The starting design is a 68-residue minibinder with four helices, and its target is a Streptomyces CGNR zinc finger domain-containing protein, or possibly one domain of it.

Target sequence: MAAHGGPPLRLTETTAGEMREAAATIAKILDLDDEDAAAEAINALLDRYPARPRLERVPERRWSLRATAPHDAPAPWLLSTAALALALWLSERGYCAWGRCAAPGCDRYFVDTGRRSPQRYCSTRCGTRVRVAAHRDRGR

Starting design: ETIEEKRKVIEFSVQELEKAKSKDSSAINYIALSVLIDYVDIVKSSTEEEISEFMTPKTIEEFMELLQ

Here is the predicted structure of the unmutated complex.
Amino acid sequence: MAAHGGPPLRLTETTAGEMREAAATIAKILDLDDEDAAAEAINALLDRYPARPRLERVPERRWSLRATAPHDAPAPWLLSTAALALALWLSERGYCAWGRCAAPGCDRYFVDTGRRSPQRYCSTRCGTRVRVAAHRDRGR
Amino acid sequence: ETIEEKRKVIEFSVQELEKAKSKDSSAINYIALSVLIDYVDIVKSSTEEEISEFMTPKTIEEFMELLQ
Repeated sequence: MAAHGGPPLRLTETTAGEMREAAATIAKILDLDDEDAAAEAINALLDRYPARPRLERVPERRWSLRATAPHDAPAPWLLSTAALALALWLSERGYCAWGRCAAPGCDRYFVDTGRRSPQRYCSTRCGTRVRVAAHRDRGR
Repeated sequence: ETIEEKRKVIEFSVQELEKAKSKDSSAINYIALSVLIDYVDIVKSSTEEEISEFMTPKTIEEFMELLQ
């Protein structure tokens, strides 16, 4: 089943640099923890890189909202797709349910699924690493 | 992380999204976002040469189709 909407994508040195810049732009939004600021940043991205969401039947019993990217280039596509995904998640959760891992030496972001308190680490491995280091520093 | 380890992270994330979509899971929105965030993490921390390696036209097409 062919689902391409335009000419083949070609990666060049310029395109890879644009992808890094796009990822950095998205990461700046993931650093936000104020929902008003996040909504403004997300809307600004959608204004510059519009998504084209469409209702489709998938599976046949249910209409679901699908984002289509009217962009032939990978960086505008990534910006548009990520902005819409973040908009939907913010709308669903009502706050910035994401974060940057608090473990020293880790730069990863995560989707926050914590229920009692905000998630602080991208994984249990990073959380364990921090707890082990803290016990060593106290000596007991 | 090697380029192959980065590629495997994306492949695992894609597989999880495919499973969520085939089950019509209510979790699909956060799984799709997790896949996008993994992608952002990997691209942000990669050189342009590494990005060119794992961002082939076929890989991009598969990723776009899955998230759309």

The binder's helix 2 lays Leu33, Leu36, Ile37, Val40 and Val43 along a largely nonpolar target surface, while Asp41 hydrogen-bonds to the backbone of target Tyr109. Helix 3 sits by target Ala16 and Arg20, and helix 4 covers target Leu9, Leu11 and Trp77.

All structures and effects on binding described here come from computation, not experiment. Substitutions are always in the binder, and each variant is compared with the reference, the best design up to that point.

Problem: Label the I60P/M64L variant as a predicted gain, loss or neutral change in binding.

Solution: A large loss. In helix 4, Ile60 packs against target Leu9 and Leu11, and Met64 against target Trp77. Neither replacement holds a contact, and the binder shifts. Proline may distort the helix, though the two effects cannot be separated.

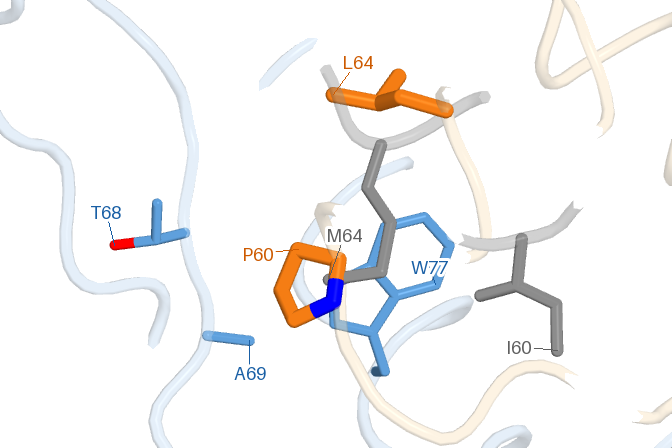
I60P and M64L near target Thr68, Ala69 and Trp77, with the old binder overlaid on the new pose, old side chains gray, new ones orange and target residues blue. The close-ups each come from a single predicted structure, whose polar contacts are dashed; only those that persist from model to model count as bonds in the text.

Problem: Is D24S/D41P/K44R expected to increase affinity for the target?

Solution: No; a large decrease is expected. The model cannot place this variant reliably. Serine cannot replace the salt bridge from loop residue Asp24 to target Arg62, and proline probably disrupts helix 2 where Asp41 and Lys44 meet target Tyr109.

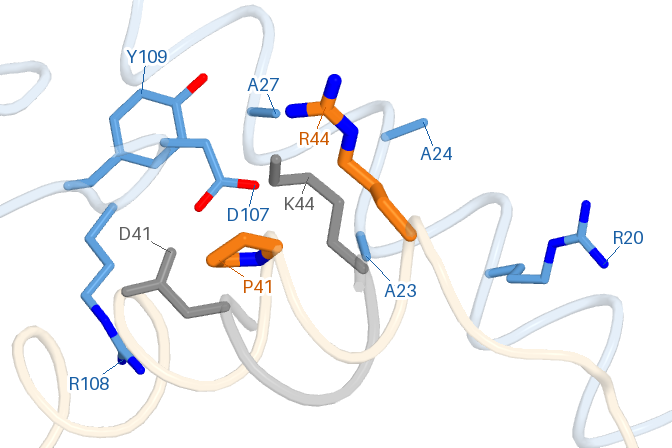
K44R and D41P near target Ala27, Arg108 and Tyr109.

Problem: Would V43L/I60A be predicted to outcompete the reference?

Solution: Plausibly not; they look evenly matched. Leu43 keeps valine's partners, target Met19 and Ala23, while the small Ala60 only grazes target Leu9 and Leu11. A benefit at one site could be masking a cost at the other.

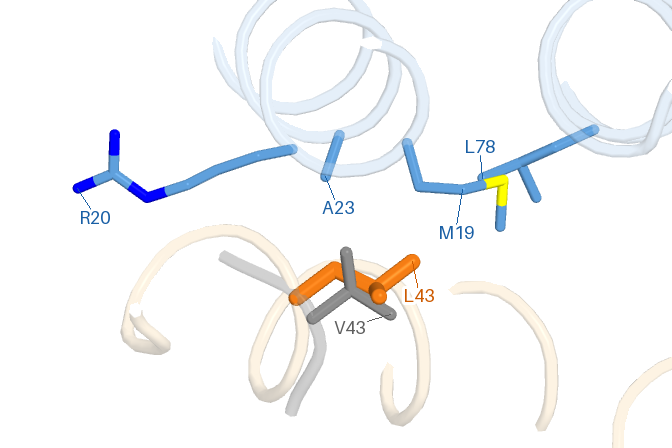
V43L beside target Met19, Arg20 and Ala23.

Problem: Label K44E/S46E as a predicted gain, loss or neutral change.

Solution: A large loss. In the reference, Lys44 lies against target Ala27 and Tyr109, and the backbone of loop residue Ser46 hydrogen-bonds to target Arg20. Two glutamates may suit this end of helix 2 poorly, but no dependable pose emerges to show why.

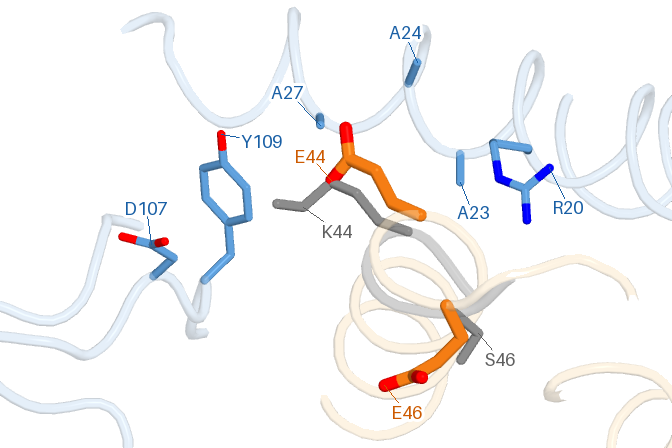
K44E and S46E near target Arg20, Ala27 and Tyr109.

Problem: Is Y39F/V40Y expected to raise affinity?

Solution: No; a decrease is expected. In helix 2, Phe39 retains tyrosine's packing against target Met19 and Leu78. Tyr40 keeps valine's target partners, Ala23 and Ile26, adds Ala22, Leu78 and Ala82, and hydrogen-bonds to the Leu78 backbone. Despite the extra contacts, its ring may crowd a site suited to valine.

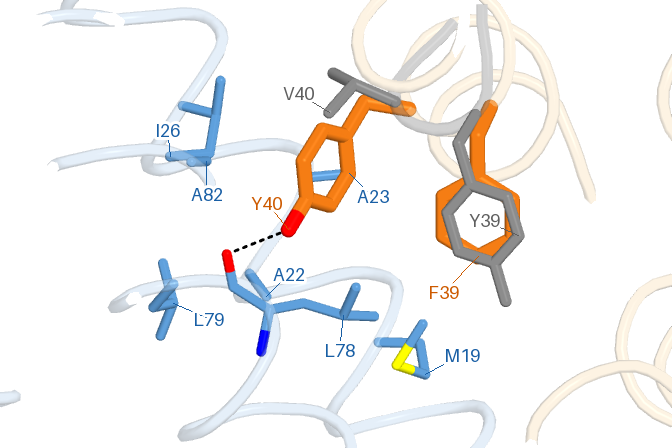
V40Y and Y39F among target Met19, Ala23, Ile26, Leu78 and Ala82.

Problem: Would V43L/L66I be predicted to outcompete the reference?

Solution: Yes, plausibly it would. Leu43 again contacts target Met19 and Ala23, perhaps filling the space better than valine. Position 66, in helix 4, has no lasting target contact before or after, though it could act indirectly. Both substitutions enter the reference.

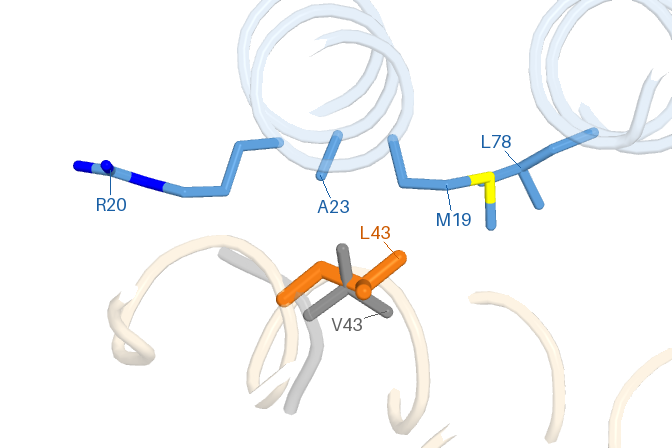
V43L beside target Met19, Ala23 and Leu78.

Problem: Label L36S/I37Y as a predicted gain, loss or neutral change.

Solution: A large loss. In the middle of helix 2, Leu36 rests on target Thr81, and Ile37 fits against target Leu30, Tyr109 and Phe110. The variant's placement is uncertain; serine probably gives up nonpolar packing, while tyrosine may be too bulky.

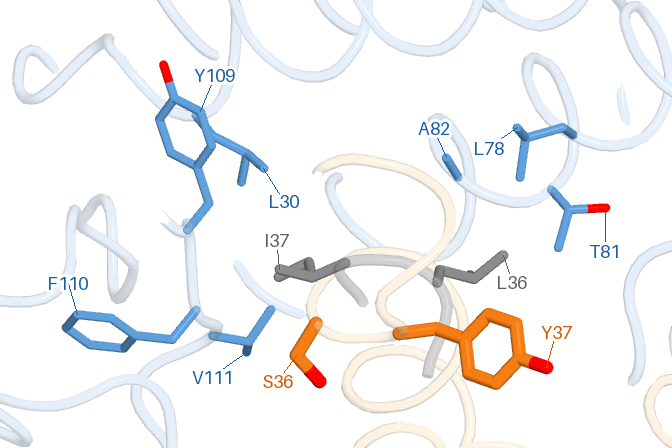
I37Y and L36S near target Leu30, Thr81, Tyr109 and Phe110.

Problem: Is Y30F/E61K expected to raise affinity?

Solution: No; no change is expected. Phe30, in helix 2, keeps tyrosine's contacts with target Trp89 and Thr113 and adds Val111, suggesting that the hydroxyl is dispensable. In helix 4, Glu61 packs against target Leu9, whereas Lys61 only brushes Leu9 and His4. The reference stays.

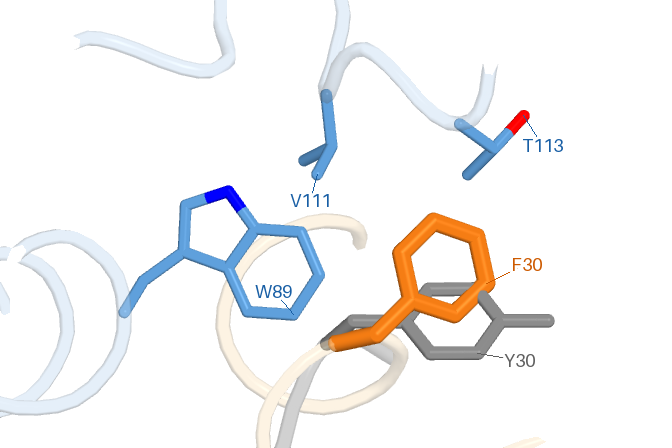
Y30F beside target Trp89, Val111 and Thr113.

Problem: Would Y30K/E48L/L67F be predicted to outcompete the reference?

Solution: Yes, plausibly it would. In helix 3, Glu48 lies against target Ala16 and Gly17; Leu48 instead covers Ala16 and Arg20, whose hydrocarbon stem can suit a nonpolar neighbor. Lys30 keeps target Trp89 and Thr113, and Phe67, in helix 4, keeps target Trp77 and Thr81. Binder Asp41 also gains a salt bridge to target Arg108, although helix 4 loses packing on target Leu9. All three substitutions carry forward, sharing the credit.

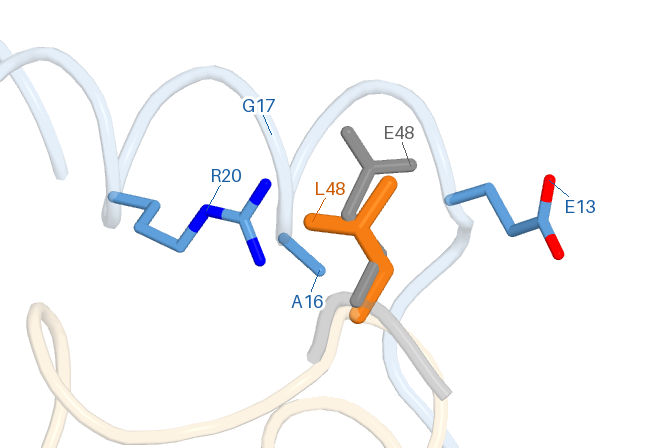
E48L near target Glu13, Ala16, Gly17 and Arg20.

Problem: Label L43Y/T47D as a predicted gain, loss or neutral change.

Solution: A loss. Tyr43 keeps leucine's contact with target Met19 but trades Ala23 for Leu78, suggesting that the ring fits differently. Loop position 47 only skims target Arg20 as either residue, so the new negative charge gains no salt bridge.

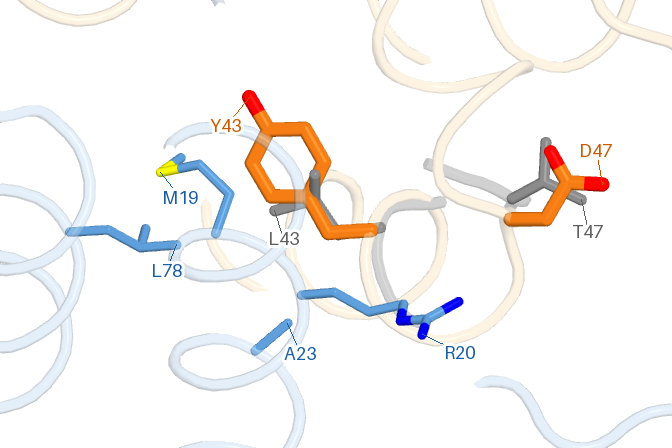
L43Y and T47D near target Met19, Arg20, Ala23 and Leu78.

Problem: Is F63M/Q68N expected to raise affinity?

Solution: Yes, an increase is expected. In helix 4, Met63 packs against target Trp77 as phenylalanine does, and its flexibility may improve the fit. The terminal Gln68 grazes target Thr68, and Asn68 also brushes target Glu56, Arg66 and Ala69. These small differences do not clearly explain the result. Both substitutions join the reference.

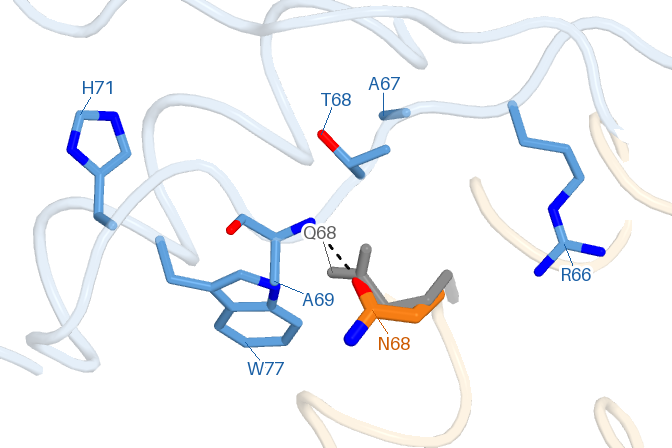
Q68N near target Arg66, Thr68 and Ala69.

Problem: Would E1Y/T56E be predicted to outcompete the reference?

Solution: No, plausibly it would lose by a wide margin. At the N-terminus, Tyr1 replaces glutamate's salt bridge to target Arg108 with packing and a hydrogen bond. Loop residue Thr56 lightly touches target Leu9 and Leu11, and Glu56 only Leu9. Losing the charge pair, or placing a charge beside leucines, could be responsible.

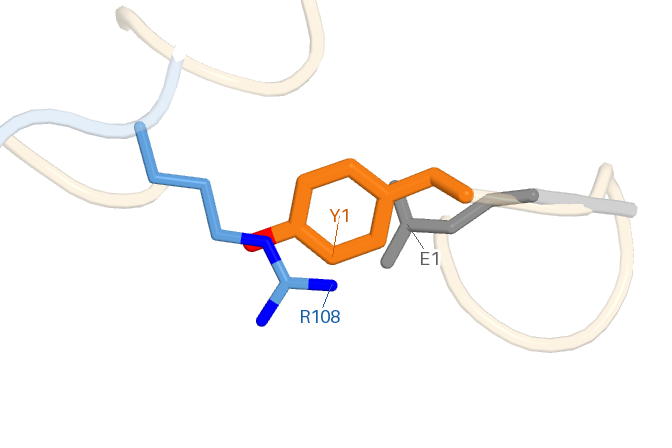
E1Y beside target Arg108.

Problem: Label L43V/I51V as a predicted gain, loss or neutral change.

Solution: A large loss. Val43 keeps target Ala23 but exchanges Met19 for Arg20. In helix 3, Val51 retains isoleucine's partners, target Ala16 and Arg20. Nearby, binder Ser52 loses its hydrogen bond to the target Leu11 backbone, and binder Pro57 leaves target Arg10. Shortening both side chains may loosen this region.

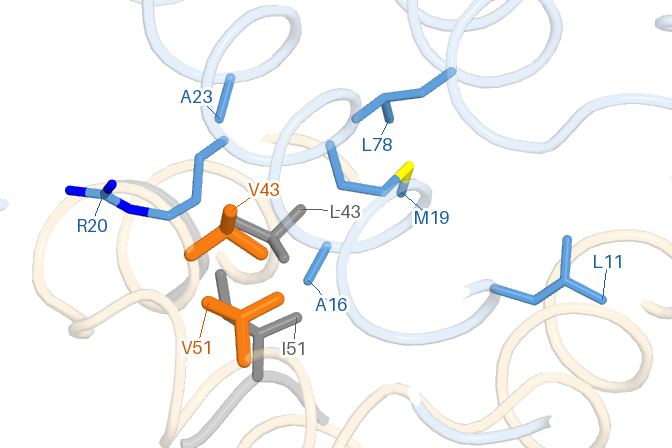
L43V and I51V among target Leu11, Ala16, Met19, Arg20 and Ala23.

Problem: Is K30Y/I51V/I60A expected to raise affinity?

Solution: No; a large decrease is expected. Tyr30 and Val51 keep their predecessors' partners, but where Ile60 reaches target Leu11 and Pro74, alanine reaches only Pro74. Binder Leu48 leaves target Arg20, and the Ser52 hydrogen bond disappears again. The recurrence casts suspicion on I51V, particularly as an earlier variant tolerates I60A, without isolating it.

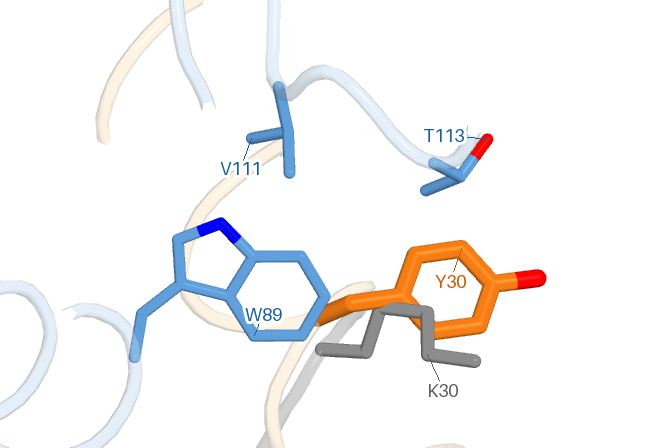
K30Y beside target Trp89, Val111 and Thr113.

Problem: Would E1M/I60K/M64K be predicted to outcompete the reference?

Solution: No, plausibly it would lose heavily. Met1 gives up the salt bridge to target Arg108. The lysines abandon the packing of Ile60 and Met64 against target Leu11, Pro74 and Trp77, probably because burying charge there is costly. Binder Asp24, Ser52 and Pro57 also lose interactions.

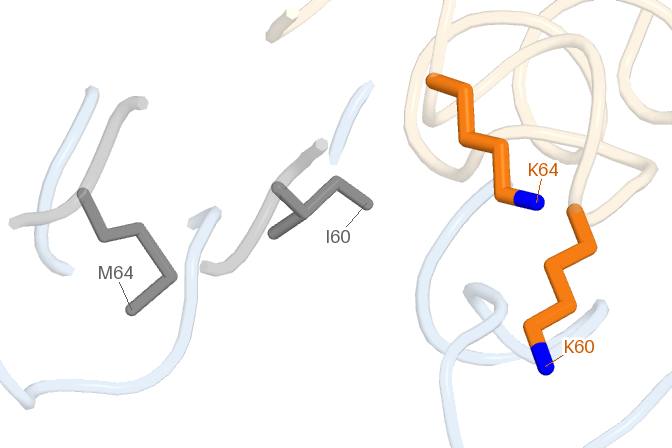
M64K and I60K, with the old binder overlaid on the new pose and no target residue near enough to draw.

Problem: Label L43W/T56W/P57M as a predicted gain, loss or neutral change.

Solution: A large loss. Trp43 keeps target Met19 but swaps Ala23 for Ala16 and Arg20. Trp56 loses threonine's light contacts, and Met57 loses proline's packing against target Arg10 and Leu11 in helix 4. Binder Ser52 and Ile60 also leave target Leu11, suggesting that the added bulk or the missing proline unsettles this corner.

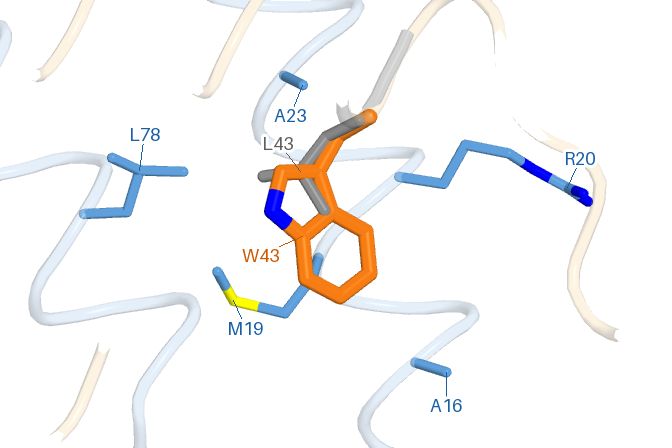
L43W among target Ala16, Met19, Arg20 and Ala23.

Problem: Is F12Y/D41N expected to raise affinity?

Solution: Yes, an increase is expected. Asn41 gives up aspartate's salt bridge to target Arg108 but keeps the packing there and the hydrogen bond to the target Tyr109 backbone. A neutral amide may be easier to bury, and binder Lys44 no longer sits close to the like-charged target Arg100. Position 12, in helix 1, makes no steady target contact as either residue, but an indirect contribution is possible. Both substitutions carry forward.

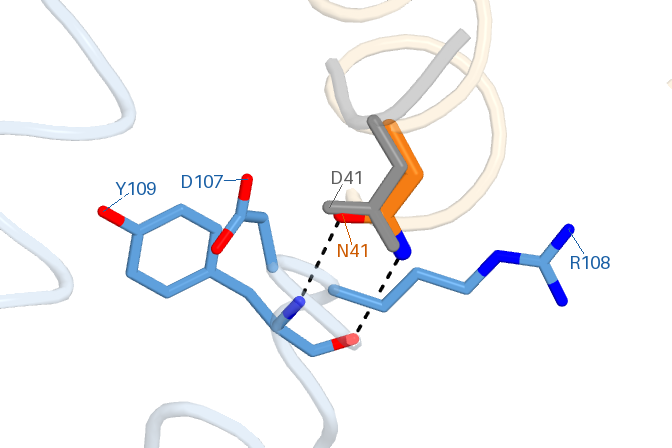
D41N beside target Asp107, Arg108 and Tyr109.

Problem: Would N41A/T47D/P57L be predicted to outcompete the reference?

Solution: No, plausibly it would fall far behind. Ala41 packs against target Arg108 and Tyr109 but lacks asparagine's hydrogen bond. Asp47, like threonine, only grazes target Arg20. Leu57 loses proline's contacts with target Arg10 and Leu11, and the Ser52 hydrogen bond goes too. The changes at 41 and 57 are both likely contributors.

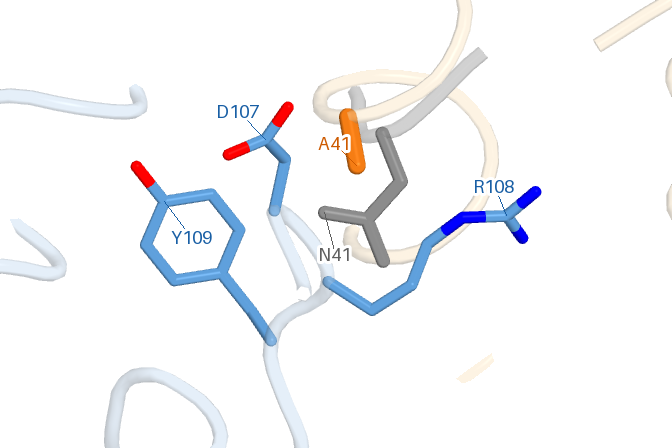
N41A beside target Asp107, Arg108 and Tyr109.

The best design overall is the F12Y/D41N variant, which also carries Y30K, V43L, E48L, F63M, L66I, L67F and Q68N. It is predicted to bind far better than the starting design, with a confidently modelled interface.

Final design: ETIEEKRKVIEYSVQELEKAKSKDSSAINKIALSVLIDYVNILKSSTLEEISEFMTPKTIEEMMEIFN

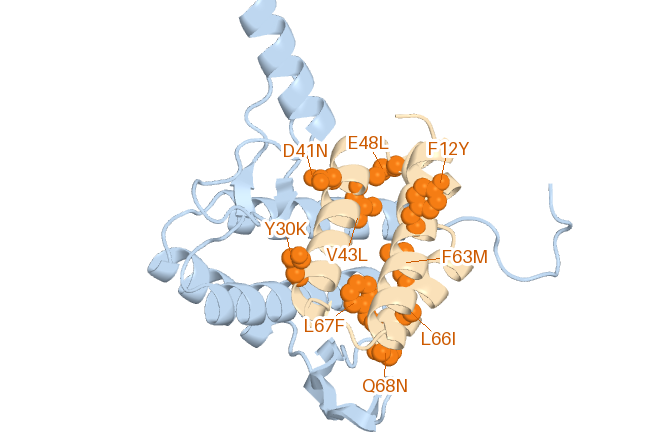
The final complex, with the target pale blue, the binder pale orange and side chains that differ from the start as orange spheres.

For this target, the predictions favor an aliphatic face on binder helix 2: Leu33 against target Ala85, Leu86, Trp89 and Val111, Leu36 against target Thr81, Ile37 against target Leu30 and Phe110, and Val40 and Leu43 around target Ala23. Binder position 41 appears to need a hydrogen-bonding side chain for the target Tyr109 backbone, with asparagine in the best design.

They also favor nonpolar Leu48 and Ile51 over target Ala16 and Arg20, with binder Ser52, Pro57 and Ile60 holding target Leu11, and binder Met63, Met64 and Phe67 covering target Trp77.

Although every variant combines substitutions, the predictions argue against proline at binder positions 41 or 60, aromatic rings at 37, 40 or 43, shortening Ile51, replacing Pro57, and lysines at 60 and 64. They favor close fit over extra bulk.